# Minibinder mutations against a Streptomyces Uma2 family endonuclease

This site on a Uma2 family endonuclease from Streptomyces posed a problem of mixed chemistry. Helical leucines and a strand-borne valine and methionine lay among basic side chains and polar or acidic loops, so a binder had to cover greasy surface while accommodating the charges around it.

Target sequence: MSVAYHHAGPWTVEEVLALPEDTTERTELVGGQLMMSPAPTVAHQLASHRLNALLMRAADDAGADVMILEAINVIVPDGLLIPDLAIVDATAVRNAGLAIHAHDVLAVAEIASPSTRLTARKLKPALYATASIEHYWRIDLDPAPRVTIGRRRAEAYEEQPPVLAGGRVRLDEPFPVDFDPASLTIR

Starting minibinder, 69 residues: MSVQQKLAAQFLFLVSLLQTVERRDDESDGGDAEEIDRAEDIAAAQFEEFIRLVKENGFTFLQIFEASH

Structure prediction before any mutation:
Amino acid sequence: MSVAYHHAGPWTVEEVLALPEDTTERTELVGGQLMMSPAPTVAHQLASHRLNALLMRAADDAGADVMILEAINVIVPDGLLIPDLAIVDATAVRNAGLAIHAHDVLAVAEIASPSTRLTARKLKPALYATASIEHYWRIDLDPAPRVTIGRRRAEAYEEQPPVLAGGRVRLDEPFPVDFDPASLTIR
Amino acid sequence: MSVQQKLAAQFLFLVSLLQTVERRDDESDGGDAEEIDRAEDIAAAQFEEFIRLVKENGFTFLQIFEASH
């Protein structure tokens, strides 16, 4: 907090990565401006953990050489973003310190809670697509879980219709995935 | 200022606007839900208009993002 009050002018990625660890807030950087988020809700954390488990199992079954990471720093052209989940080339993970470069990221997922958050639906997809991340998934939990799958087309994502609870998310890339959005919540 | 510089400034304003609206929503106890919904609709419309202007003026988002520094 006090470091941010004393900073003049635009922030850099290096300055943000040097900030003291703060487990109560996540700090992202866009256009030299800090973006601060509160700690996630229990429902958000549950969805993140269940999605991670599903994806890691699917990756293992496919023999994909990736890691599924939660809330890691991703360096993009206009700053530093923290996707809720990232599917990252395993070699890049083995060599990484505080951050992963976007070119090593195969897919990102954002869990939008509440379901009306503009950052997850508008801003971040534009930034991820501009960073050339091929796959973008949006998870909305309210009023019920649903998953929107996007594939990059230039500087945007071409999105399929949302898959509702009771349906099946079926993908072949970045590796075979098959699950029901209902599995991301408790009944 | 050039059109590119104006669009870069607009992008930075929109980033700030989105953060302001989301902070209000995060801090709300529900008593101002209609005002927050209206503010979100306005912010979304401004972001869509920004997207349209970047495209109409022949820029890529990368060009605008780099100019925002």
């Amino acid at each position: 907090m006090s470091v941010a009050y004393h900073h003049a002018g635009p922030w850099t990625v290096e300055e943000v990565l040097a900030l003291p660890e703060d487990t109560t807030e996540r700090t992202e950087l866009v256009g030299g401006q800090l973006m601060m988020s509160p700690a996630p809700t229990v429902a958000h954390q549950l969805a993140s953990h269940r999605l991670n488990a599903l994806l890691m199992r699917a990756a293992d079954d496919a023999g994909a050489d990736v890691m599924i990471l939660e809330a890691i720093n991703v360096i993009v052209p206009d700053g530093l973003l923290i996707p809720d989940l990232a599917i990252v080339d395993a070699t890049a993970v083995r060599n990484a310190g505080l951050a992963i470069h976007a070119h090593d990221v195969l897919a990102v997922a954002e869990i939008a809670s509440p379901s009306t958050r503009l950052t997850a639906r508008k801003l971040k997809p534009a930034l991820y697509a501009t960073a050339s991340i091929e796959h973008y998934w949006r998870i909305d939990l309210d009023p019920a879980p649903r998953v929107t799958i996007g594939r990059r087309r230039a500087e945007a994502y071409e999105e399929q219709p949302p898959v509702l609870a009771g349906g099946r998310v079926r993908l072949d890339e970045p590796f075979p995935v098959d699950f029901d959005p209902a599995s991301l919540t408790i009944r | 200022m050039s059109v590119q510089q104006k669009l870069a400034a607009q992008f930075l304003f929109l980033v700030s606007l989105l953060q302001t609206v989301e902070r209000r929503d995060d801090e709300s106890d529900g008593g101002d839900a209609e005002e927050i919904d209206r503010a979100e609709d306005i912010a979304a419309a401004q972001f869509e208009e920004f997207i349209r202007l970047v495209k109409e003026n022949g820029f890529t988002f990368l060009q605008i993002f780099e100019a925002s520094h």

All structures and binding outcomes here came from computation, not experiment. Each round mutated the incumbent, meaning the best design so far, and every mutation was in the binder.

## 1. Asp26Arg

Asp26, in the binder's first helix, formed a salt bridge with target Arg117. With this charge reversed, the design ranked better and became the incumbent. Arginine lay against target Pro38 and Ser115, suggesting that reaching these loops was worth more than the ion pair.

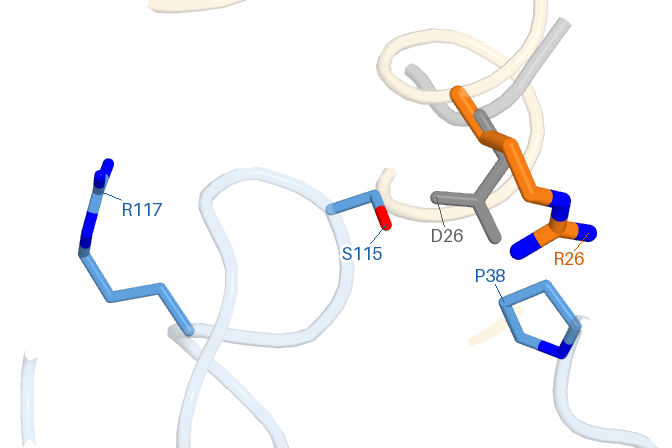
Asp26Arg, with the old side chain in gray, the new in orange, and target Pro38, Ser115 and Arg117 in blue. Here and below, any dashes link polar atoms that lie close in one sampled model; the discussion ignores those that don't recur across predictions.

## 2. His69Gln

The binder's terminal His69 touched target Asp78 and hydrogen-bonded to it. Glutamine ranked about the same, so histidine stayed. The amide kept the bond and added one to the backbone of target Pro77, apparently an even trade for the ring's packing.

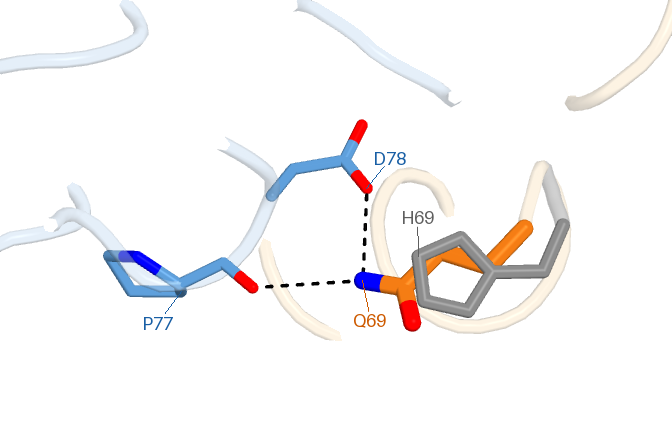
His69Gln beside target Pro77 and Asp78.

## 3. Arg26Lys

Arg26 rested against target Pro38 and Ser115. The lysine variant was predicted to bind more weakly and was dropped. It touched only Pro38, which implied that arginine's length and broad guanidinium group mattered beyond positive charge alone.

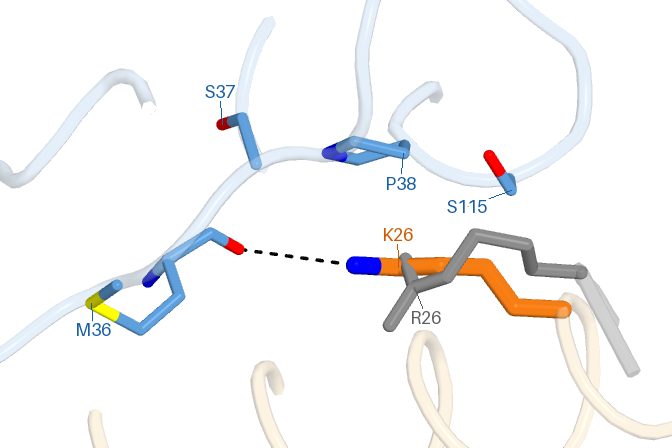
Arg26Lys with target Met36, Ser37, Pro38 and Ser115.

## 4. Phe47Trp

Phe47, in the second helix, leaned on target Lys122 and Leu123. Tryptophan ranked better and was carried forward. It had the same partners, and its larger ring probably covered them more fully. Elsewhere, binder Val21 gained contact with target Leu118, while binder Leu18 lost target Leu123.

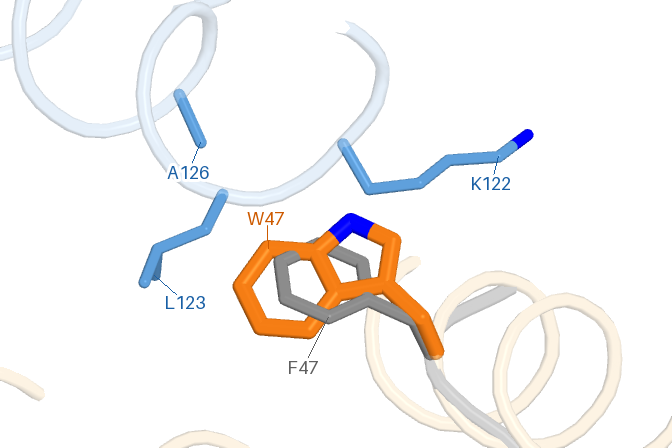
Phe47Trp against target Lys122, Leu123 and Ala126.

## 5. Ala43Ser

Ala43, also in the second helix, only grazed target Leu118. Serine ranked worse, and alanine remained. The contact was just as marginal afterward, so it did not explain the result, though serine's lower helix propensity may have contributed.

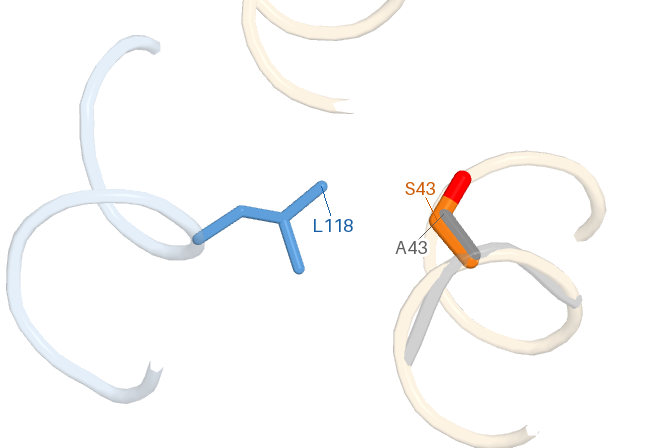
Ala43Ser near target Leu118.

## 6. Ser68Ala

Ser68, in the third helix, brushed target Gly31 and Asp78. Removing its hydroxyl made little difference to the ranking, and the incumbent stood. Alanine made only faint contact with Gly31, so the hydroxyl had presumably added little.

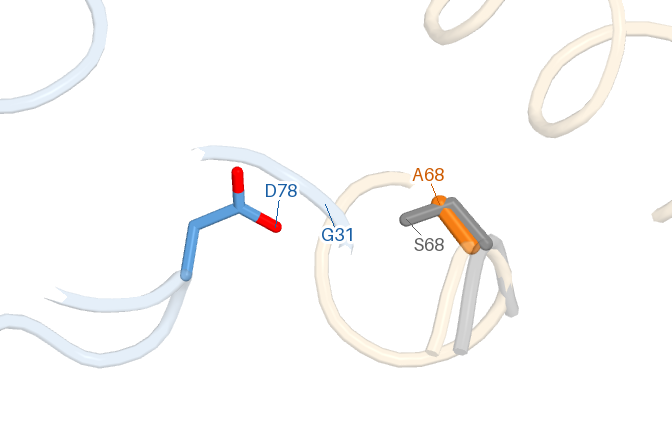
Ser68Ala near target Gly31 and Asp78.

## 7. Glu40Trp

From the second helix, Glu40 formed a salt bridge with target Arg117 and touched target Leu118. Predicted binding weakened with tryptophan, which was not kept. The ring met target Ser115, Arg117 and Leu118, and binder Asp25 took up a bridge to Arg117. That apparently failed to offset losing the original bridge and the hydrogen bond from binder Glu22 to the Leu118 backbone.

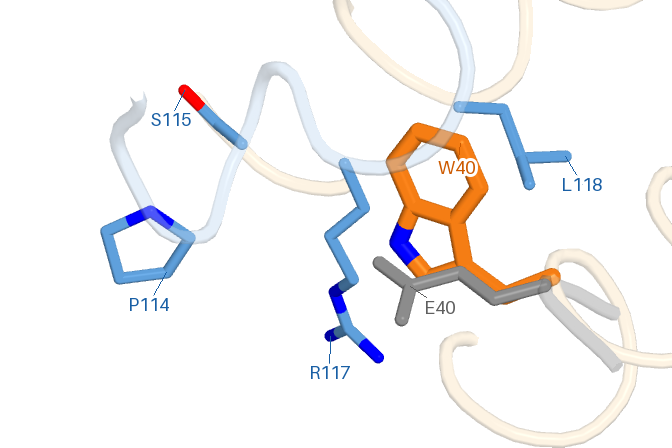
Glu40Trp among target Pro114, Ser115, Arg117 and Leu118.

## 8. Leu12Arg/Glu22Asp/Thr60Ser

In the first helix, Leu12 touched target Gly31, and Glu22 hydrogen-bonded to the backbone of target Leu118 and Thr119 and to the Thr119 hydroxyl. Loop residue Thr60 skimmed target Glu155. The combination ranked about level with the incumbent and was set aside. Asp22 preserved those hydrogen bonds with less packing, Arg12 made a backbone hydrogen bond with target Gln33, and Ser60 stayed peripheral. Individual effects could not be separated.

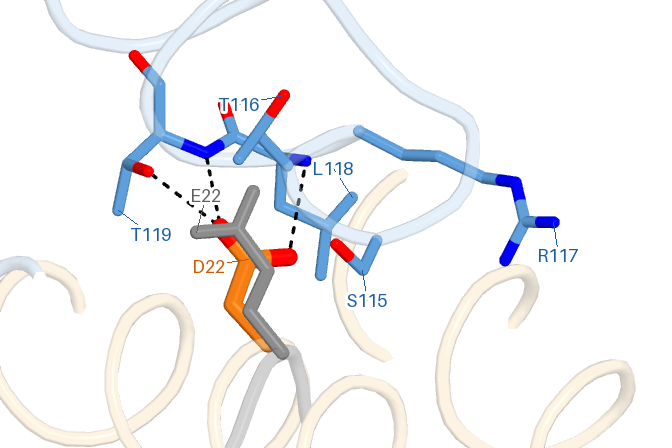
Glu22Asp with target Ser115 through Thr119.

## 9. Ala44Phe

Ala44, in the second helix, made slight contact with target Leu118 and Lys122. Phenylalanine ranked worse and was discarded. It pressed against Lys122, but binder Asp25 lost target Ser115, perhaps because the added bulk shifted the binder.

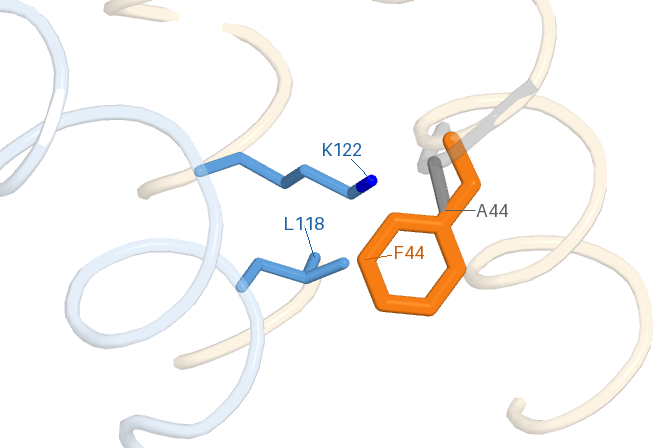
Ala44Phe beside target Leu118 and Lys122.

## 10. Asp25Ser

Asp25, in the first helix, sat against target Ser115. The ranking hardly moved with serine, so aspartate was retained. The Ser115 contact survived, and binder Leu18 regained target Leu123. A negative charge seemed unnecessary here.

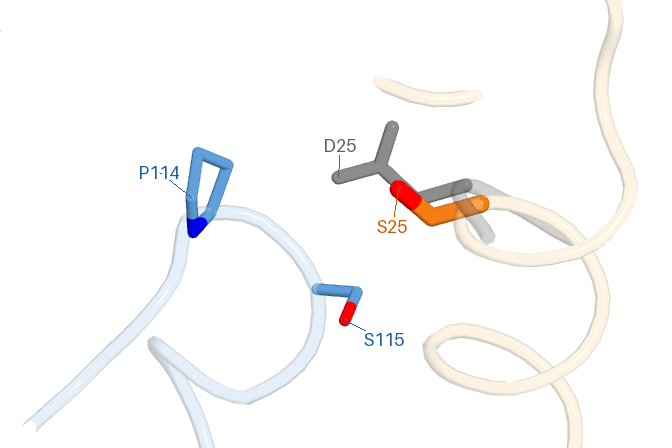
Asp25Ser beside target Pro114 and Ser115.

## 11. Leu18Ile/Val21Met/Glu22Leu

Along the first helix, Leu18 and Val21 both touched target Leu118, and Glu22 hydrogen-bonded to target Leu118 and Thr119. This variant was predicted to bind more weakly, leaving the incumbent in place. Ile18 reached target Leu118 and Leu123, but Met21 had no stable partner and Leu22 made only glancing contacts. Losing the carboxylate's hydrogen bonds was a plausible cause, although it was not tested alone.

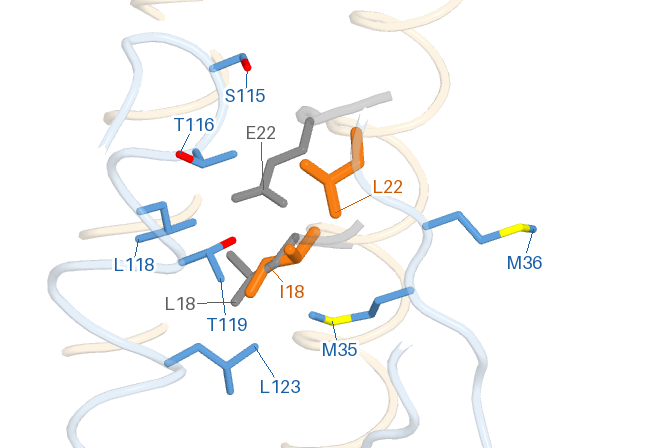
Glu22Leu and Leu18Ile, with the old binder laid onto the new pose, near target Met35, Leu118, Thr119 and Leu123.

## 12. Leu18Ile

Leu18, which contacted target Leu118, was now mutated alone. The design ranked better and became the incumbent, pointing to the other mutations as the trouble in round 11. Isoleucine still touched Leu118, and binder Phe11 lost target Leu123, so the contacts offered no clear reason for the gain.

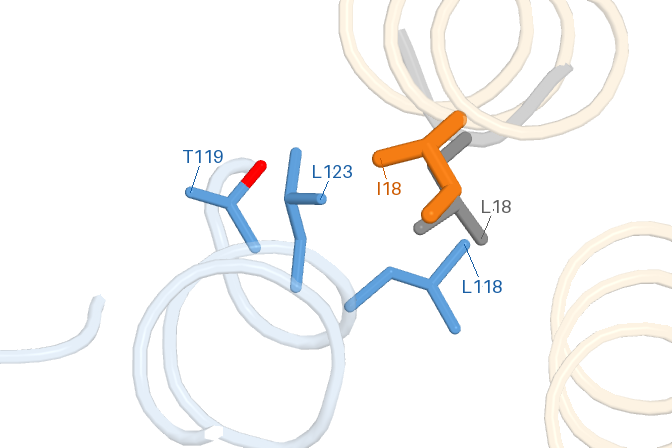
Leu18Ile with target Leu118, Thr119 and Leu123.

## 13. Asp25Arg/Phe65Leu/Ser68Leu

Asp25 touched target Ser115. In the third helix, Phe65 lay across target Asp78, Leu127 and Thr130, and Ser68 grazed target Gly31. The variant was predicted to bind more tightly, and all three mutations were kept.

Arg25 contacted target Pro114 and Ser115, despite the like charge of target Arg117 nearby. Leu65 retained only Leu127, which binder Phe61 now also reached, and Leu68 settled against Gly31. Rearranged packing may have helped, but no single mutation could be credited.

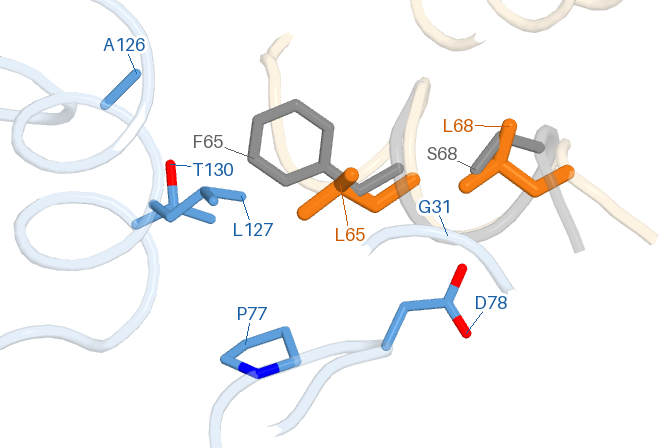
Phe65Leu and Ser68Leu with target Gly31, Asp78, Leu127 and Thr130.

## 14. Phe61Tyr

Phe61, in the third helix, nestled against target Ala126, Leu127 and Thr130 and made a backbone hydrogen bond with target Glu155. Tyrosine ranked worse and was rejected. It kept the bond but traded packing at Leu127 for Glu155, and binder Leu65 also lost Leu127. The hydroxyl probably suited this largely nonpolar patch poorly.

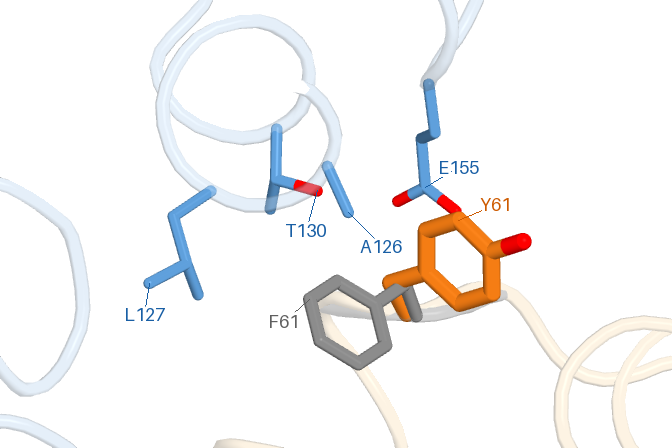
Phe61Tyr with target Ala126, Leu127, Thr130 and Glu155.

## 15. Phe61Leu

The same ring, in contact with target Ala126, Leu127 and Thr130, was replaced by leucine. Predicted binding was essentially unchanged, and phenylalanine stayed. Leucine kept Ala126 and the backbone bond with target Glu155, while binder Phe11 picked up Leu127. Nonpolar character seemed to matter more than aromaticity.

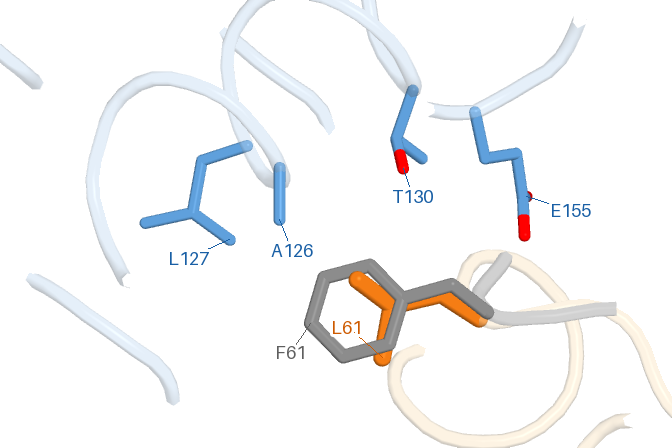
Phe61Leu with target Ala126, Leu127, Thr130 and Glu155.

## 16. Leu12Gln

Leu12 lay against target Gly31 and Gln33, with a backbone hydrogen bond to the latter. Glutamine ranked about equally and was not adopted. It kept that bond and added one to the Gly31 backbone, while binder Ser16 bonded to Gln33. Polar contacts may have compensated for lost packing.

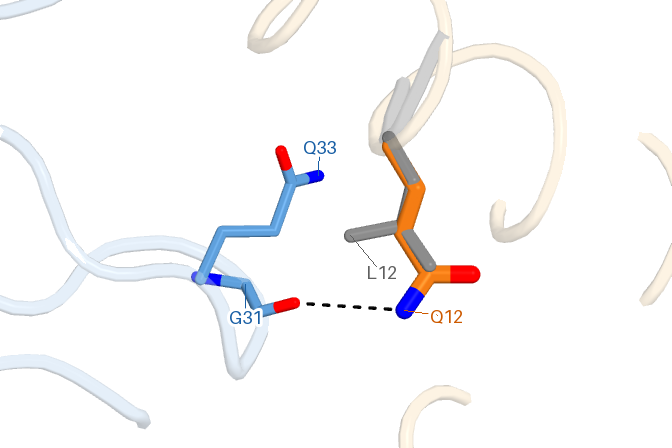
Leu12Gln beside target Gly31 and Gln33.

## 17. Trp47Gln

Trp47 covered target Lys122, Leu123 and Ala126. With glutamine the design ranked far worse, so tryptophan remained. The new residue touched Lys122 and hydrogen-bonded to the backbone of target Leu118 and Leu123. However, neither it nor binder Val15 packed against Leu123, and binder Leu12 lost contacts too. The new bonds apparently could not replace a broad hydrophobic face.

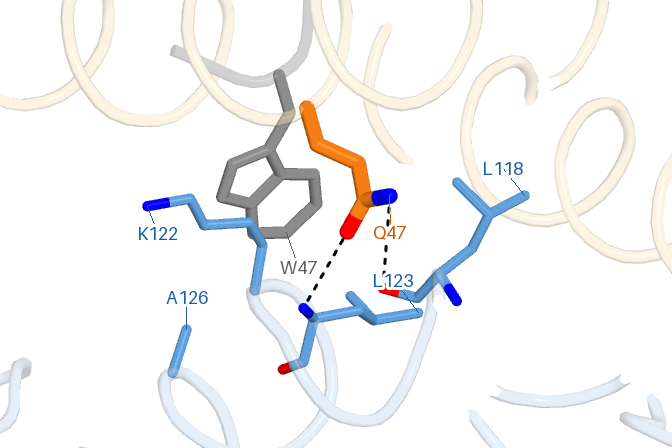
Trp47Gln with target Leu118, Lys122, Leu123 and Ala126.

## 18. Ile18Met/Gln19Trp/Thr60Glu

Ile18 touched target Leu118, its neighbor Gln19 touched target Met35, and Thr60 brushed target Glu155. Together the mutations ranked worse, and none was kept. Met18 held Leu118, Trp19 spread over target Val30 and Gln33 through Met35, and Glu60 placed a negative charge beside Glu155. Binder Glu22 also lost its bond to the Leu118 backbone. Either repulsion or crowding could have contributed.

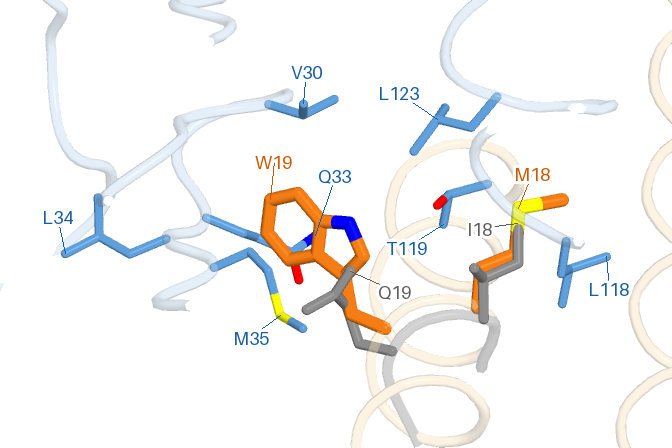
Gln19Trp and Ile18Met with target Val30, Gln33, Leu34, Met35 and Leu118.

## What the predictions favored

The best design was the incumbent from round 13, carrying Leu18Ile/Asp25Arg/Asp26Arg/Phe47Trp/Phe65Leu/Ser68Leu. It ranked far better than the start, and its interface was predicted with confidence.

Final sequence: MSVQQKLAAQFLFLVSLIQTVERRRRESDGGDAEEIDRAEDIAAAQWEEFIRLVKENGFTFLQILEALH

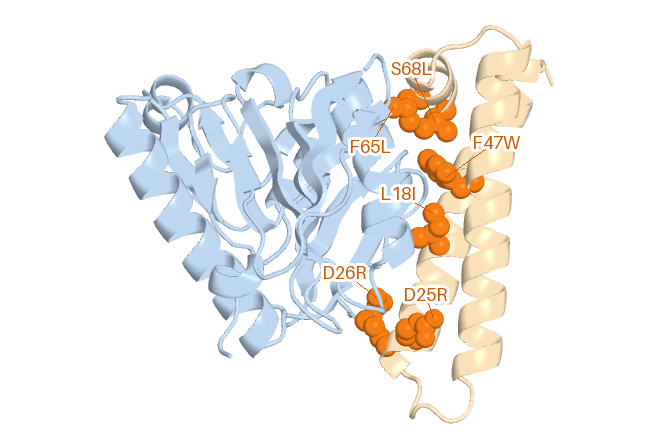
The final complex, with the target pale blue, the binder pale orange, and side chains that differ from the start as orange spheres.

The predictions favored hydrophobic cover over target Leu118, Leu123 and Leu127. On the binder, this meant a large aromatic at position 47, preferably tryptophan, with isoleucine at 18 and phenylalanine or leucine at 61. Binder Phe11, Val15, Val21 and Leu62 added packing but were never varied alone. The leucines at 65 and 68 were supported only as a set with Arg25.

Around that core, the favored binder had arginine at 26 reaching target Pro38 and Ser115, glutamate at 40 pairing with target Arg117, and probably a carboxylate at 22 for the backbone of target Leu118 and Thr119. Binder positions 12, 25, 68 and 69 tolerated substitution.

The predictions disfavored glutamine at 47, an added hydroxyl at 43 or 61, lysine at 26, and bulky aromatics at 40 or 44, even where these made new contacts.